The binder covers a patch of a DUF6919 domain-containing protein from Actinomycetes, made up of an exposed strand, the end of a helix and several neighbouring loops. Acidic side chains and hydrophobic ones lie side by side on this surface.

Target sequence: MTIGGLDEPWNVARSLDDLAAATIDFLEGRLQETPLHGGLPNPESLPLIPTLVAMNRAGFVTTDSQPGSINEPTRRVQRAYVEGICHEATAARIERGLLTEDLVMVSFAPGSDVDSSIVVTVSHGSPCTFLGRWSVEELDHFRNGLASLDADLDAAWAIQIFDPQWARNDRLWTAVLRALTTD

The starting design is a 71-residue minibinder: MEIYSLAFEIKKEENKITIKLKFLNDGKIEEAEVIVYFSEDGNEYKAELINSDDEELAEKLEEYLKKIFLR

Predicted starting complex, target first:
């Protein structure tokens, strides 16, 4: 039976840890898609892959990310960001570790709509990318393909972390990973 | 006063967002609730502190939130 069109290991995952392992397989090129994305990671994200893998190993199941950058000829500027899901204890660990880092963390408790309305990319003077929105249909699609995870997904926190300083790219990655790996 | 936004809950309405913030102030975690207004085209921005008359805090929070929500 195909639910949402997902293959192994997605359709047999039983925990957030199983999702993290599948996400690592995707990041490292062994899988060609995730429940939320078709296709390989964007080229600009290739340098981030080792860090994203380490985040997933530490219990932060990453779903989307972007480096901070600027391209003046096109007037394009990006905030660094990473978003994903995790257990409550992991969310609390990240929150505690970011207290002094001049970063912003937005948390969505289980059952909350995920939409912060925060712009992370501007091009030619206009907003063009916002932190992720998970529609009811996308959540249902994700949940239906992962039925053995319903309890974990129902209890999962959604986290969006970004550097409010446009273009800066040297703070978020190390700060989040340190928060996840320091007791 | 240094303010870091660590976690907050957002409620969206047509032209405003209500935010519950946690932030670090002189080594102590504090909380505030703020309403952010902006025009439909996003060119105007105003923040108000809910249930507080601390004008210095409101000014610092508004400045910080402008950095987050405005380019």
């Amino acid at each position: 039976m195909t639910i949402g069109g997902l293959d192994e290991p997605w359709n047999v995952a039983r925990s957030l840890d199983d999702l993290a392992a599948a996400t690592i397989d995707f990041l490292e090129g062994r899988l060609q898609e995730t429940p939320l994305h078709g296709g390989l990671p964007n080229p600009e994200s290739l340098p981030l892959i080792p860090t994203l893998v380490a985040m997933n190993r530490a219990g932060f199941v990453t779903t989307d990310s972007q480096p901070g950058s600027i391209n003046e000829p096109t007037r394009r500027v990006q905030r660094a960001y990473v978003e994903g899901i995790c257990h409550e204890a992991t969310a609390a660990r990240i929150e505690r570790g970011l207290l002094t880092e001049d970063l912003v963390m937005v948390s969505f408790a289980p059952g909350s709509d995920v939409d912060s309305s925060i712009v992370v990319t501007v091009s030619h003077g206009s907003p063009c990318t916002f932190l992720g929105r998970w529609s009811v249909e996308e959540l249902d699609h994700f949940r239906n393909g992962l039925a053995s995870l319903d309890a974990d997904l129902d209890a999962a926190w959604a986290i969006q972390i970004f550097d409010p300083q446009w273009a800066r790219n040297d703070r978020l990655w190390t700060a989040v990973l340190r928060a996840l790996t320091t007791d | 006063m240094e303010i870091y936004s660590l976690a907050f809950e957002i409620k969206k309405e047509e032209n405003k967002i209500t935010i519950k913030l946690k932030f670090l102030n002189d080594g102590k975690i504090e909380e505030a609730e703020v309403i952010v207004y902006f025009s439909e085209d996003g060119n105007e921005y105003k923040a108000e502190l809910i249930n507080s008359d601390d004008e210095e805090l409101a000014e610092k929070l508004e400045e910080y939130l402008k950095k987050i929500f405005l380019r």

The binder's first strand runs along the target strand at M105, its second strand faces target E95 and L99, and the end of its helix rests near target R79, I118 and F162. All the structures and binding outcomes here are predicted from models of the complex, and none is measured. Each step mutates the reference, meaning the best binder so far, and is compared with it.

## Step 1: positions 64 and 70

With Y to F at position 64 and L to R at position 70, predicted affinity is essentially unchanged. Binder Y64 only grazes target D102, L103 and V104, while F64, lacking the hydroxyl, packs against V104. Binder R70 gives up the leucine's faint contacts with target R79 and W166. Neither mutation is kept.

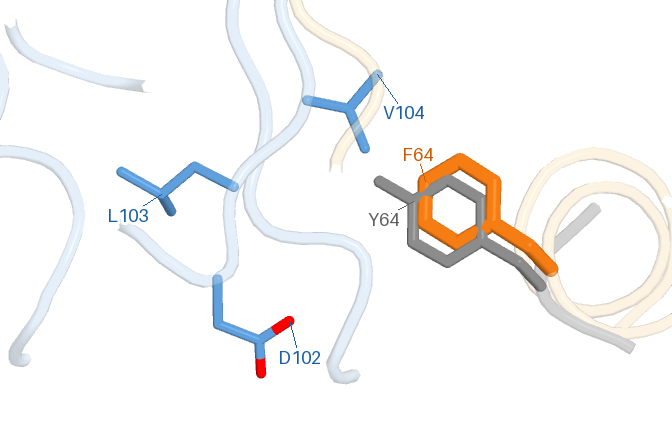
Y to F at position 64 near target D102, L103 and V104, with the old side chain gray, the new one orange and target residues blue. Each close-up shows one of several predicted models, with close polar atoms joined by dashes; a bond that most other predictions lack is treated as absent in the text.

## Step 2: positions 12 and 69

K to T at position 12, paired with F to L at position 69, scores level with the reference. The short threonine loses the lysine's salt bridge to target D115 and hydrogen bond to S117. The leucine only brushes target I118, where the phenylalanine packs. These contacts appear dispensable here, but the reference stands.

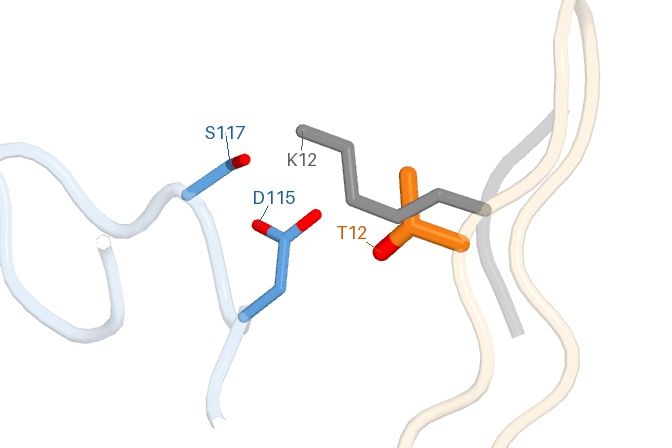
K to T at position 12, with target D115 and S117.

## Step 3: positions 22 and 64

K to L at position 22 and Y to L at position 64 are predicted to weaken binding. Binder L22, on the second strand, still lies against target E95 but cannot replace the lysine's salt bridge, and binder L64 makes no lasting contact. Leaving the carboxylate without its partner is a plausible cost, though either mutation could be responsible.

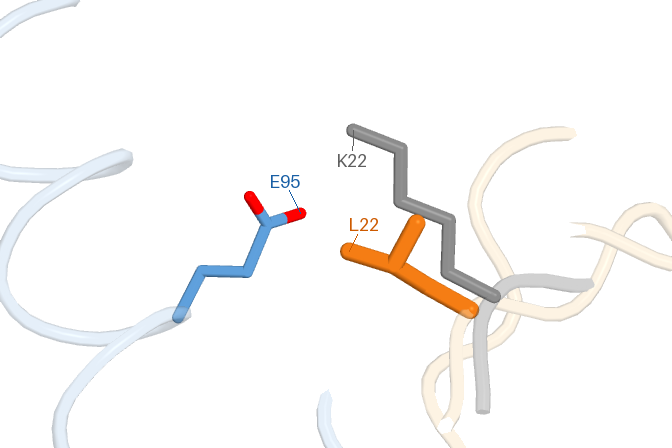
K to L at position 22, with target E95.

## Step 4: positions 12 and 71

The modelled interface holds steady with K to R at position 12 and R to K at position 71. Binder R12 keeps the hydrogen bond to target S117 but not the salt bridge to D115. At the binder's C terminus, K71 only skims target V122, which the arginine packs against. Both mutations preserve charge, and neither is retained.

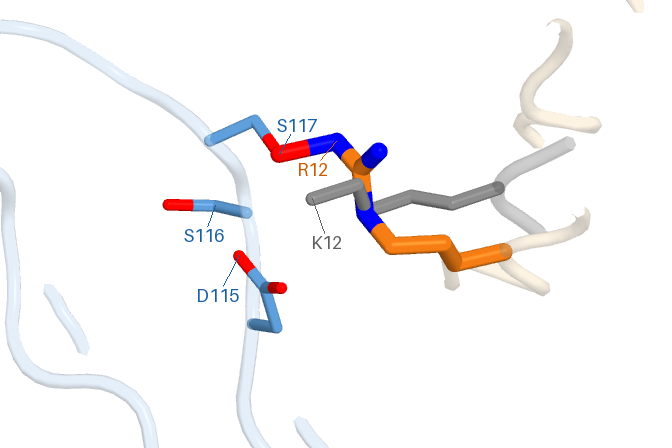
K to R at position 12, with target D115, S116 and S117.

## Step 5: positions 12 and 70

K to Y at position 12 and L to A at position 70 leave predicted affinity about where it is. The tyrosine lies across target D115, S116 and S117, hydrogen bonding to S117 and the S116 backbone in place of the salt bridge. Binder A70 just reaches target V119. The extra packing brings no net gain, so the reference stays.

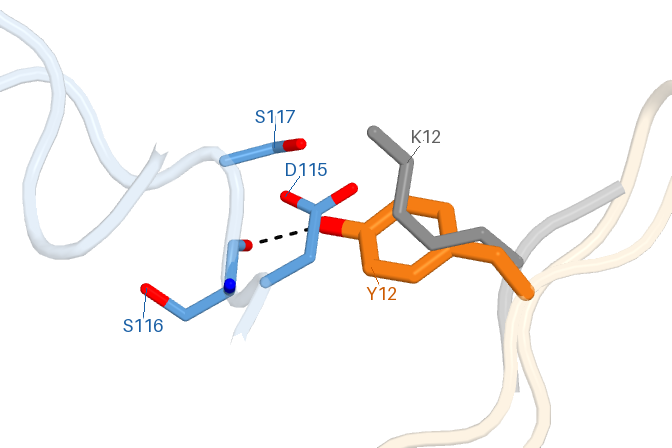
K to Y at position 12, with target D115, S116 and S117.

## Step 6: positions 6 and 12

A variant with L to W at position 6 and K to N at position 12 scores alongside the reference. The larger ring extends binder residue 6 from target E95 onto L99, and its backbone bonds to M105. Binder N12 trades the lysine's interactions for a hydrogen bond to the target D115 backbone. Both are tolerated, but neither is adopted.

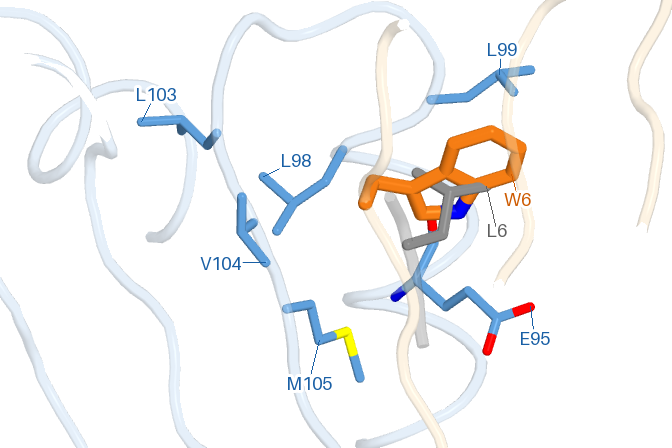
L to W at position 6, with target E95, L99 and M105 among its neighbours.

## Step 7: positions 12 and 68

Predicted affinity falls with K to R at position 12 and I to T at position 68. Binder R12 hydrogen bonds to the target's D115–S117 loop. Binder T68, in the helix, keeps the isoleucine's backbone bond to target R79 and its packing on V104 and F162. Since R12 is tolerated in step 4, the likelier cost is placing a hydroxyl against hydrophobic side chains.

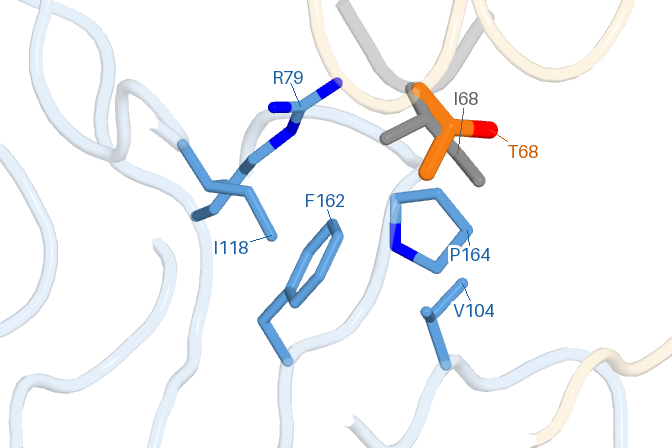
I to T at position 68, with target R79, V104, I118, F162 and P164.

## Step 8: positions 12 and 68

K to R at position 12, now with I to V at position 68, is predicted to leave the complex about as stable as the reference. Binder R12 again bonds to target S116 and S117, while V68 holds the bond to target R79 and packs on I118 and F162. Valine is nearly threonine's shape, and this is the only sequence difference from step 7, so the site appears to prefer a nonpolar residue. The starting design remains the reference.

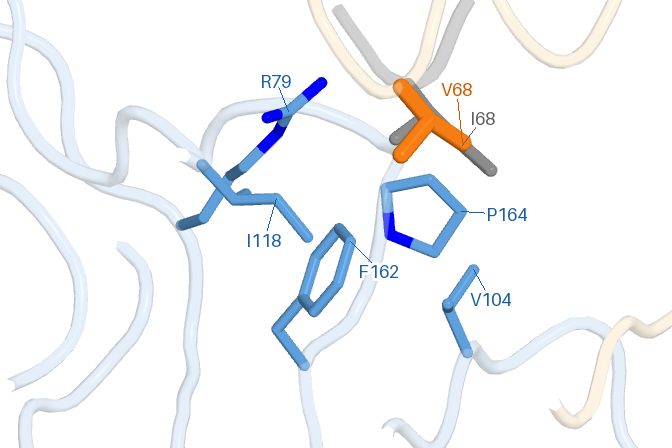
I to V at position 68, with target R79, V104, I118, F162 and P164.

## Step 9: positions 5 and 9

S to G at position 5 and E to Q at position 9 are predicted to strengthen binding. The backbone bond from binder residue 5 moves from target M105 to E101, while binder L6 gains a backbone bond to target L103 and packs on V104. Binder A7 now rests on target E95. Binder Q9 lightly touches target S107 and W157, where the glutamate has no stable contact.

The first strand seems to have shifted register. Glycine's flexibility could allow this, and removing a negative charge could help near an acidic surface, but the effects are not separated. This design becomes the reference.

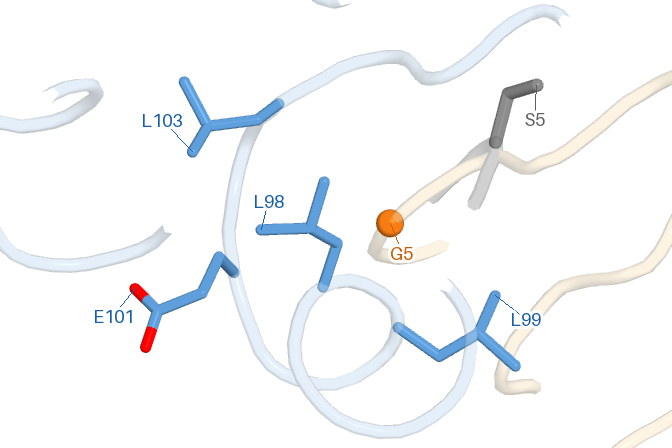
S to G at position 5, with the old binder laid onto the new pose near target L98, L99, E101 and L103.

## Step 10: positions 9 and 44

With Q to E at position 9 and E to D at position 44, the modelled interface deteriorates. Binder E9 grazes target S107 but no longer W157, and the backbone bonds from binder G5 and L6 to target E101 and L103 disappear. Position 44 has no steady target contact in either form, which points to the restored glutamate without proving it responsible.

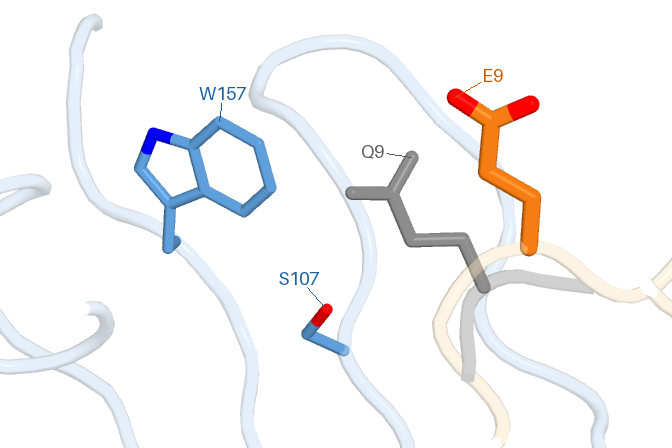
Q to E at position 9, with target S107 and W157.

## Step 11: positions 10 and 22

I to S at position 10, together with K to Y at position 22, scores below the reference. The isoleucine packs on target V106 and S116, whereas the small, polar serine makes only glancing contacts. The tyrosine keeps the lysine's packing on target L99 but loses the salt bridge to E95. That loss echoes step 3, although the missing hydrophobic contact could matter as much.

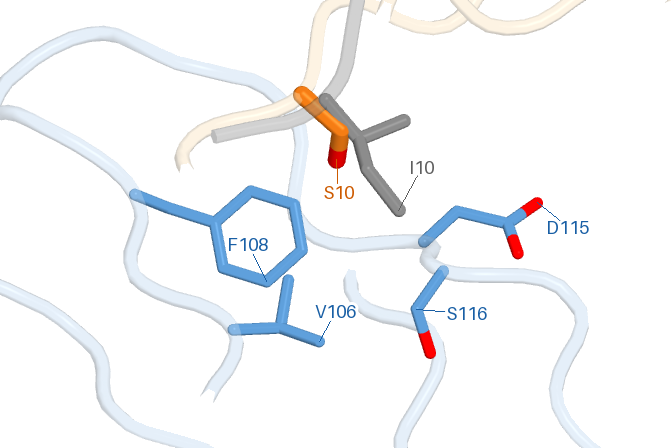
I to S at position 10, with target V106, F108, D115 and S116.

## Step 12: positions 7 and 71

A to G at position 7 and R to V at position 71 are predicted to destabilize the complex. Binder V71 packs on target V119, V122 and W166 as well as the arginine's partner, P127. Binder G7, however, lacks the methyl that rests on target E95, and binder G5 and L6 lose their respective contacts with target E101 and V104. A looser first strand may outweigh the added terminal packing.

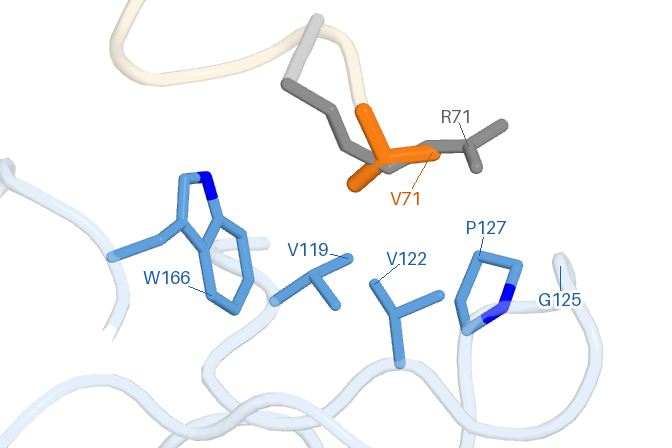
R to V at position 71, with target V119, V122, P127 and W166.

## Step 13: positions 6 and 12

Predicted affinity barely moves with L to F at position 6 and K to R at position 12. Like the leucine, binder F6 packs on target V104 and forms backbone bonds to L103 and M105. Binder R12 keeps the salt bridge to target D115. The bond from binder G5 to target E101 is lost without evident penalty, and the reference is unchanged.

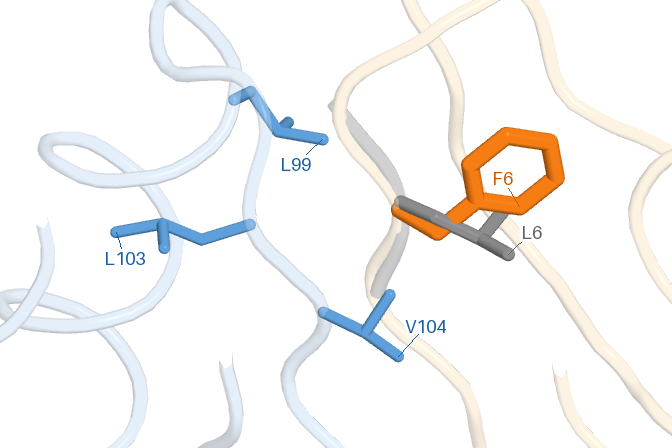
L to F at position 6, with target L99, L103 and V104.

## Step 14: positions 4 and 7

Y to K at position 4 and A to S at position 7 score on a par with the reference. Like the tyrosine, the lysine only brushes the target's L99–D102 stretch, forming no salt bridge with its acids. The serine is small enough to keep the alanine's packing on target E95 and adds a hydrogen bond to it. Neither is carried forward.

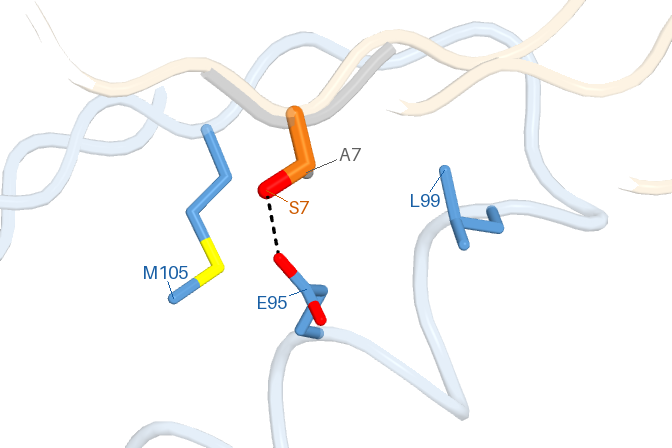
A to S at position 7, with target E95, L99 and M105.

## Step 15: positions 4 and 9

With Y to H at position 4 and Q to L at position 9, predicted affinity falls sharply. Binder H4 engages more closely than the tyrosine, packing on target T100 and E101 and bonding to the E101 backbone. Binder L9 loses the glutamine's light contacts. Between them, binder L6 and F8 lose backbone bonds to target L103 and M105, and F8 leaves V104. Disrupted strand pairing probably explains the drop, whichever mutation causes it.

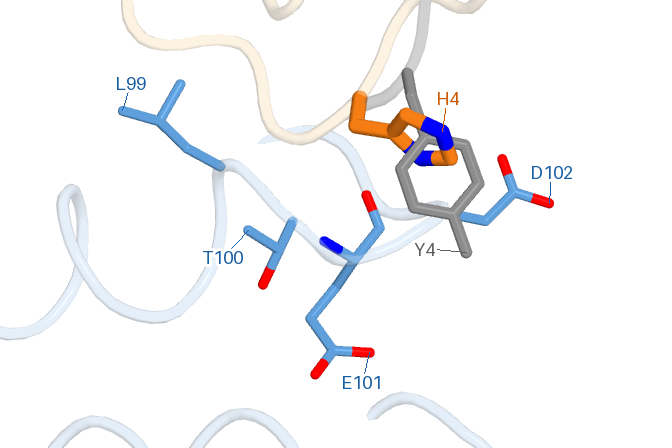
Y to H at position 4, with target L99, T100, E101 and D102.

## Step 16: positions 4 and 30

The modelled interface improves with Y to L at position 4 and E to Y at position 30. Binder L4 packs on target D102, where the tyrosine only grazes L99 and E101. Position 30, on the third strand, has no steady target contact before or after, while distant binder L70 settles onto target V119 and W166. The binder may simply seat better, but the contacts do not show which mutation helps. Both enter the reference.

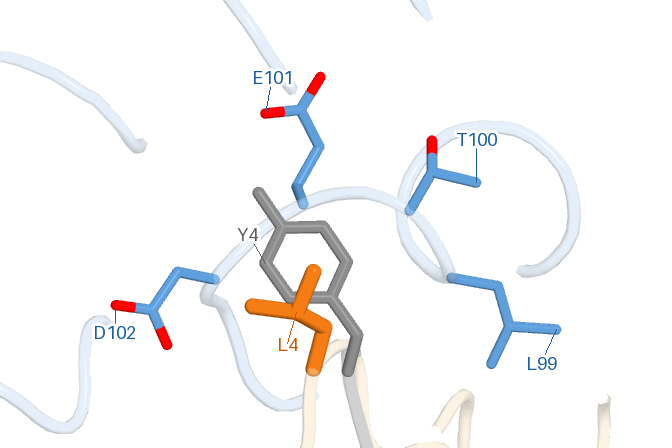
Y to L at position 4, with target L99, T100, E101 and D102.

## Step 17: positions 7 and 71

A to T at position 7 and R to P at position 71 are predicted to weaken binding. Binder T7 adds packing on target M105 to that on E95, and P71 skims target V122 and P127, where the arginine now has no stable contact. However, binder L6 loses its bond to target L103, and binder L70 leaves target V119 and W166. The branched threonine may crowd the strand, or the proline may constrain the tail.

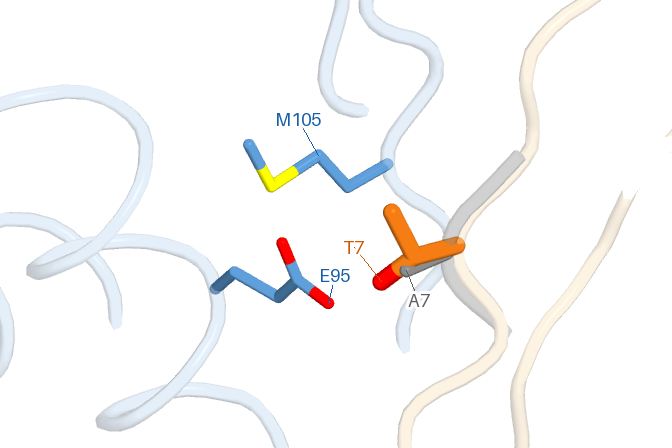
A to T at position 7, with target E95 and M105.

## Step 18: positions 8 and 69

F to Y at position 8, combined with F to N at position 69, scores far below the reference, and the binder can no longer be placed reliably. In the reference, binder F8 packs on target V104 and V106 and pairs with the M105 and S107 backbone, while binder F69 packs on target I118. Both mutations bring polar groups to hydrophobic contacts, a likely cost, though without a dependable pose this remains an inference.

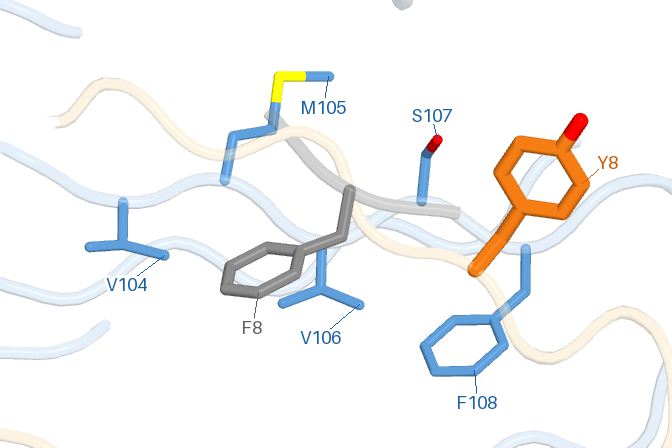
F to Y at position 8, with the variant laid onto the earlier design's pose beside target V104 through F108.

## What the target favors

The best design is that of step 16, which scores far above the start and has a confidently modelled interface. It carries Y to L at position 4, S to G at position 5, E to Q at position 9 and E to Y at position 30.

Final sequence: MEILGLAFQIKKEENKITIKLKFLNDGKIYEAEVIVYFSEDGNEYKAELINSDDEELAEKLEEYLKKIFLR

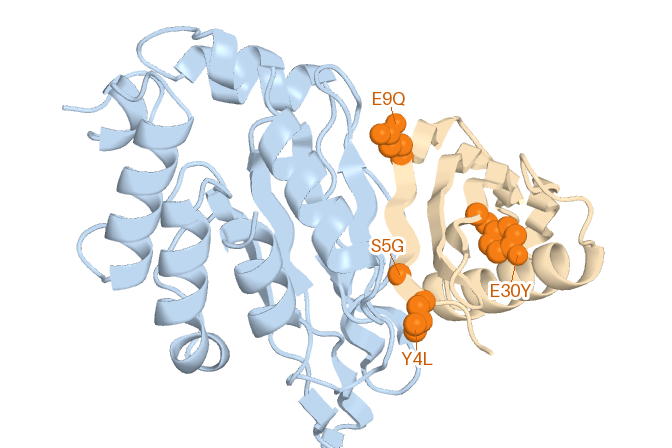
The final complex, with the target pale blue, the binder pale orange and side chains that differ from the start as orange spheres.

The predictions favor a binder strand that pairs with the target backbone from E101 to S107, through binder G5, L6 and F8. Hydrophobic side chains at binder positions 6, 8 and 10 cover target V104 and V106. Position 7 is best kept small, as alanine or serine, and the favored combination also has leucine at 4 and glutamine at 9.

Beside the strand, the models favor binder K22 opposite target E95. At the end of the binder helix they favor nonpolar residues at 68, 69 and 70, against target I118, F162, V119 and W166. Binder position 12 accepts many side chains and seems to offer little to gain.

The changes to avoid are polar groups at the hydrophobic contacts, loss of the lysine at 22 and anything that disturbs the strand pairing. Most of this evidence comes from paired mutations, but added local contacts repeatedly fail to raise predicted affinity when the strand pairing deteriorates.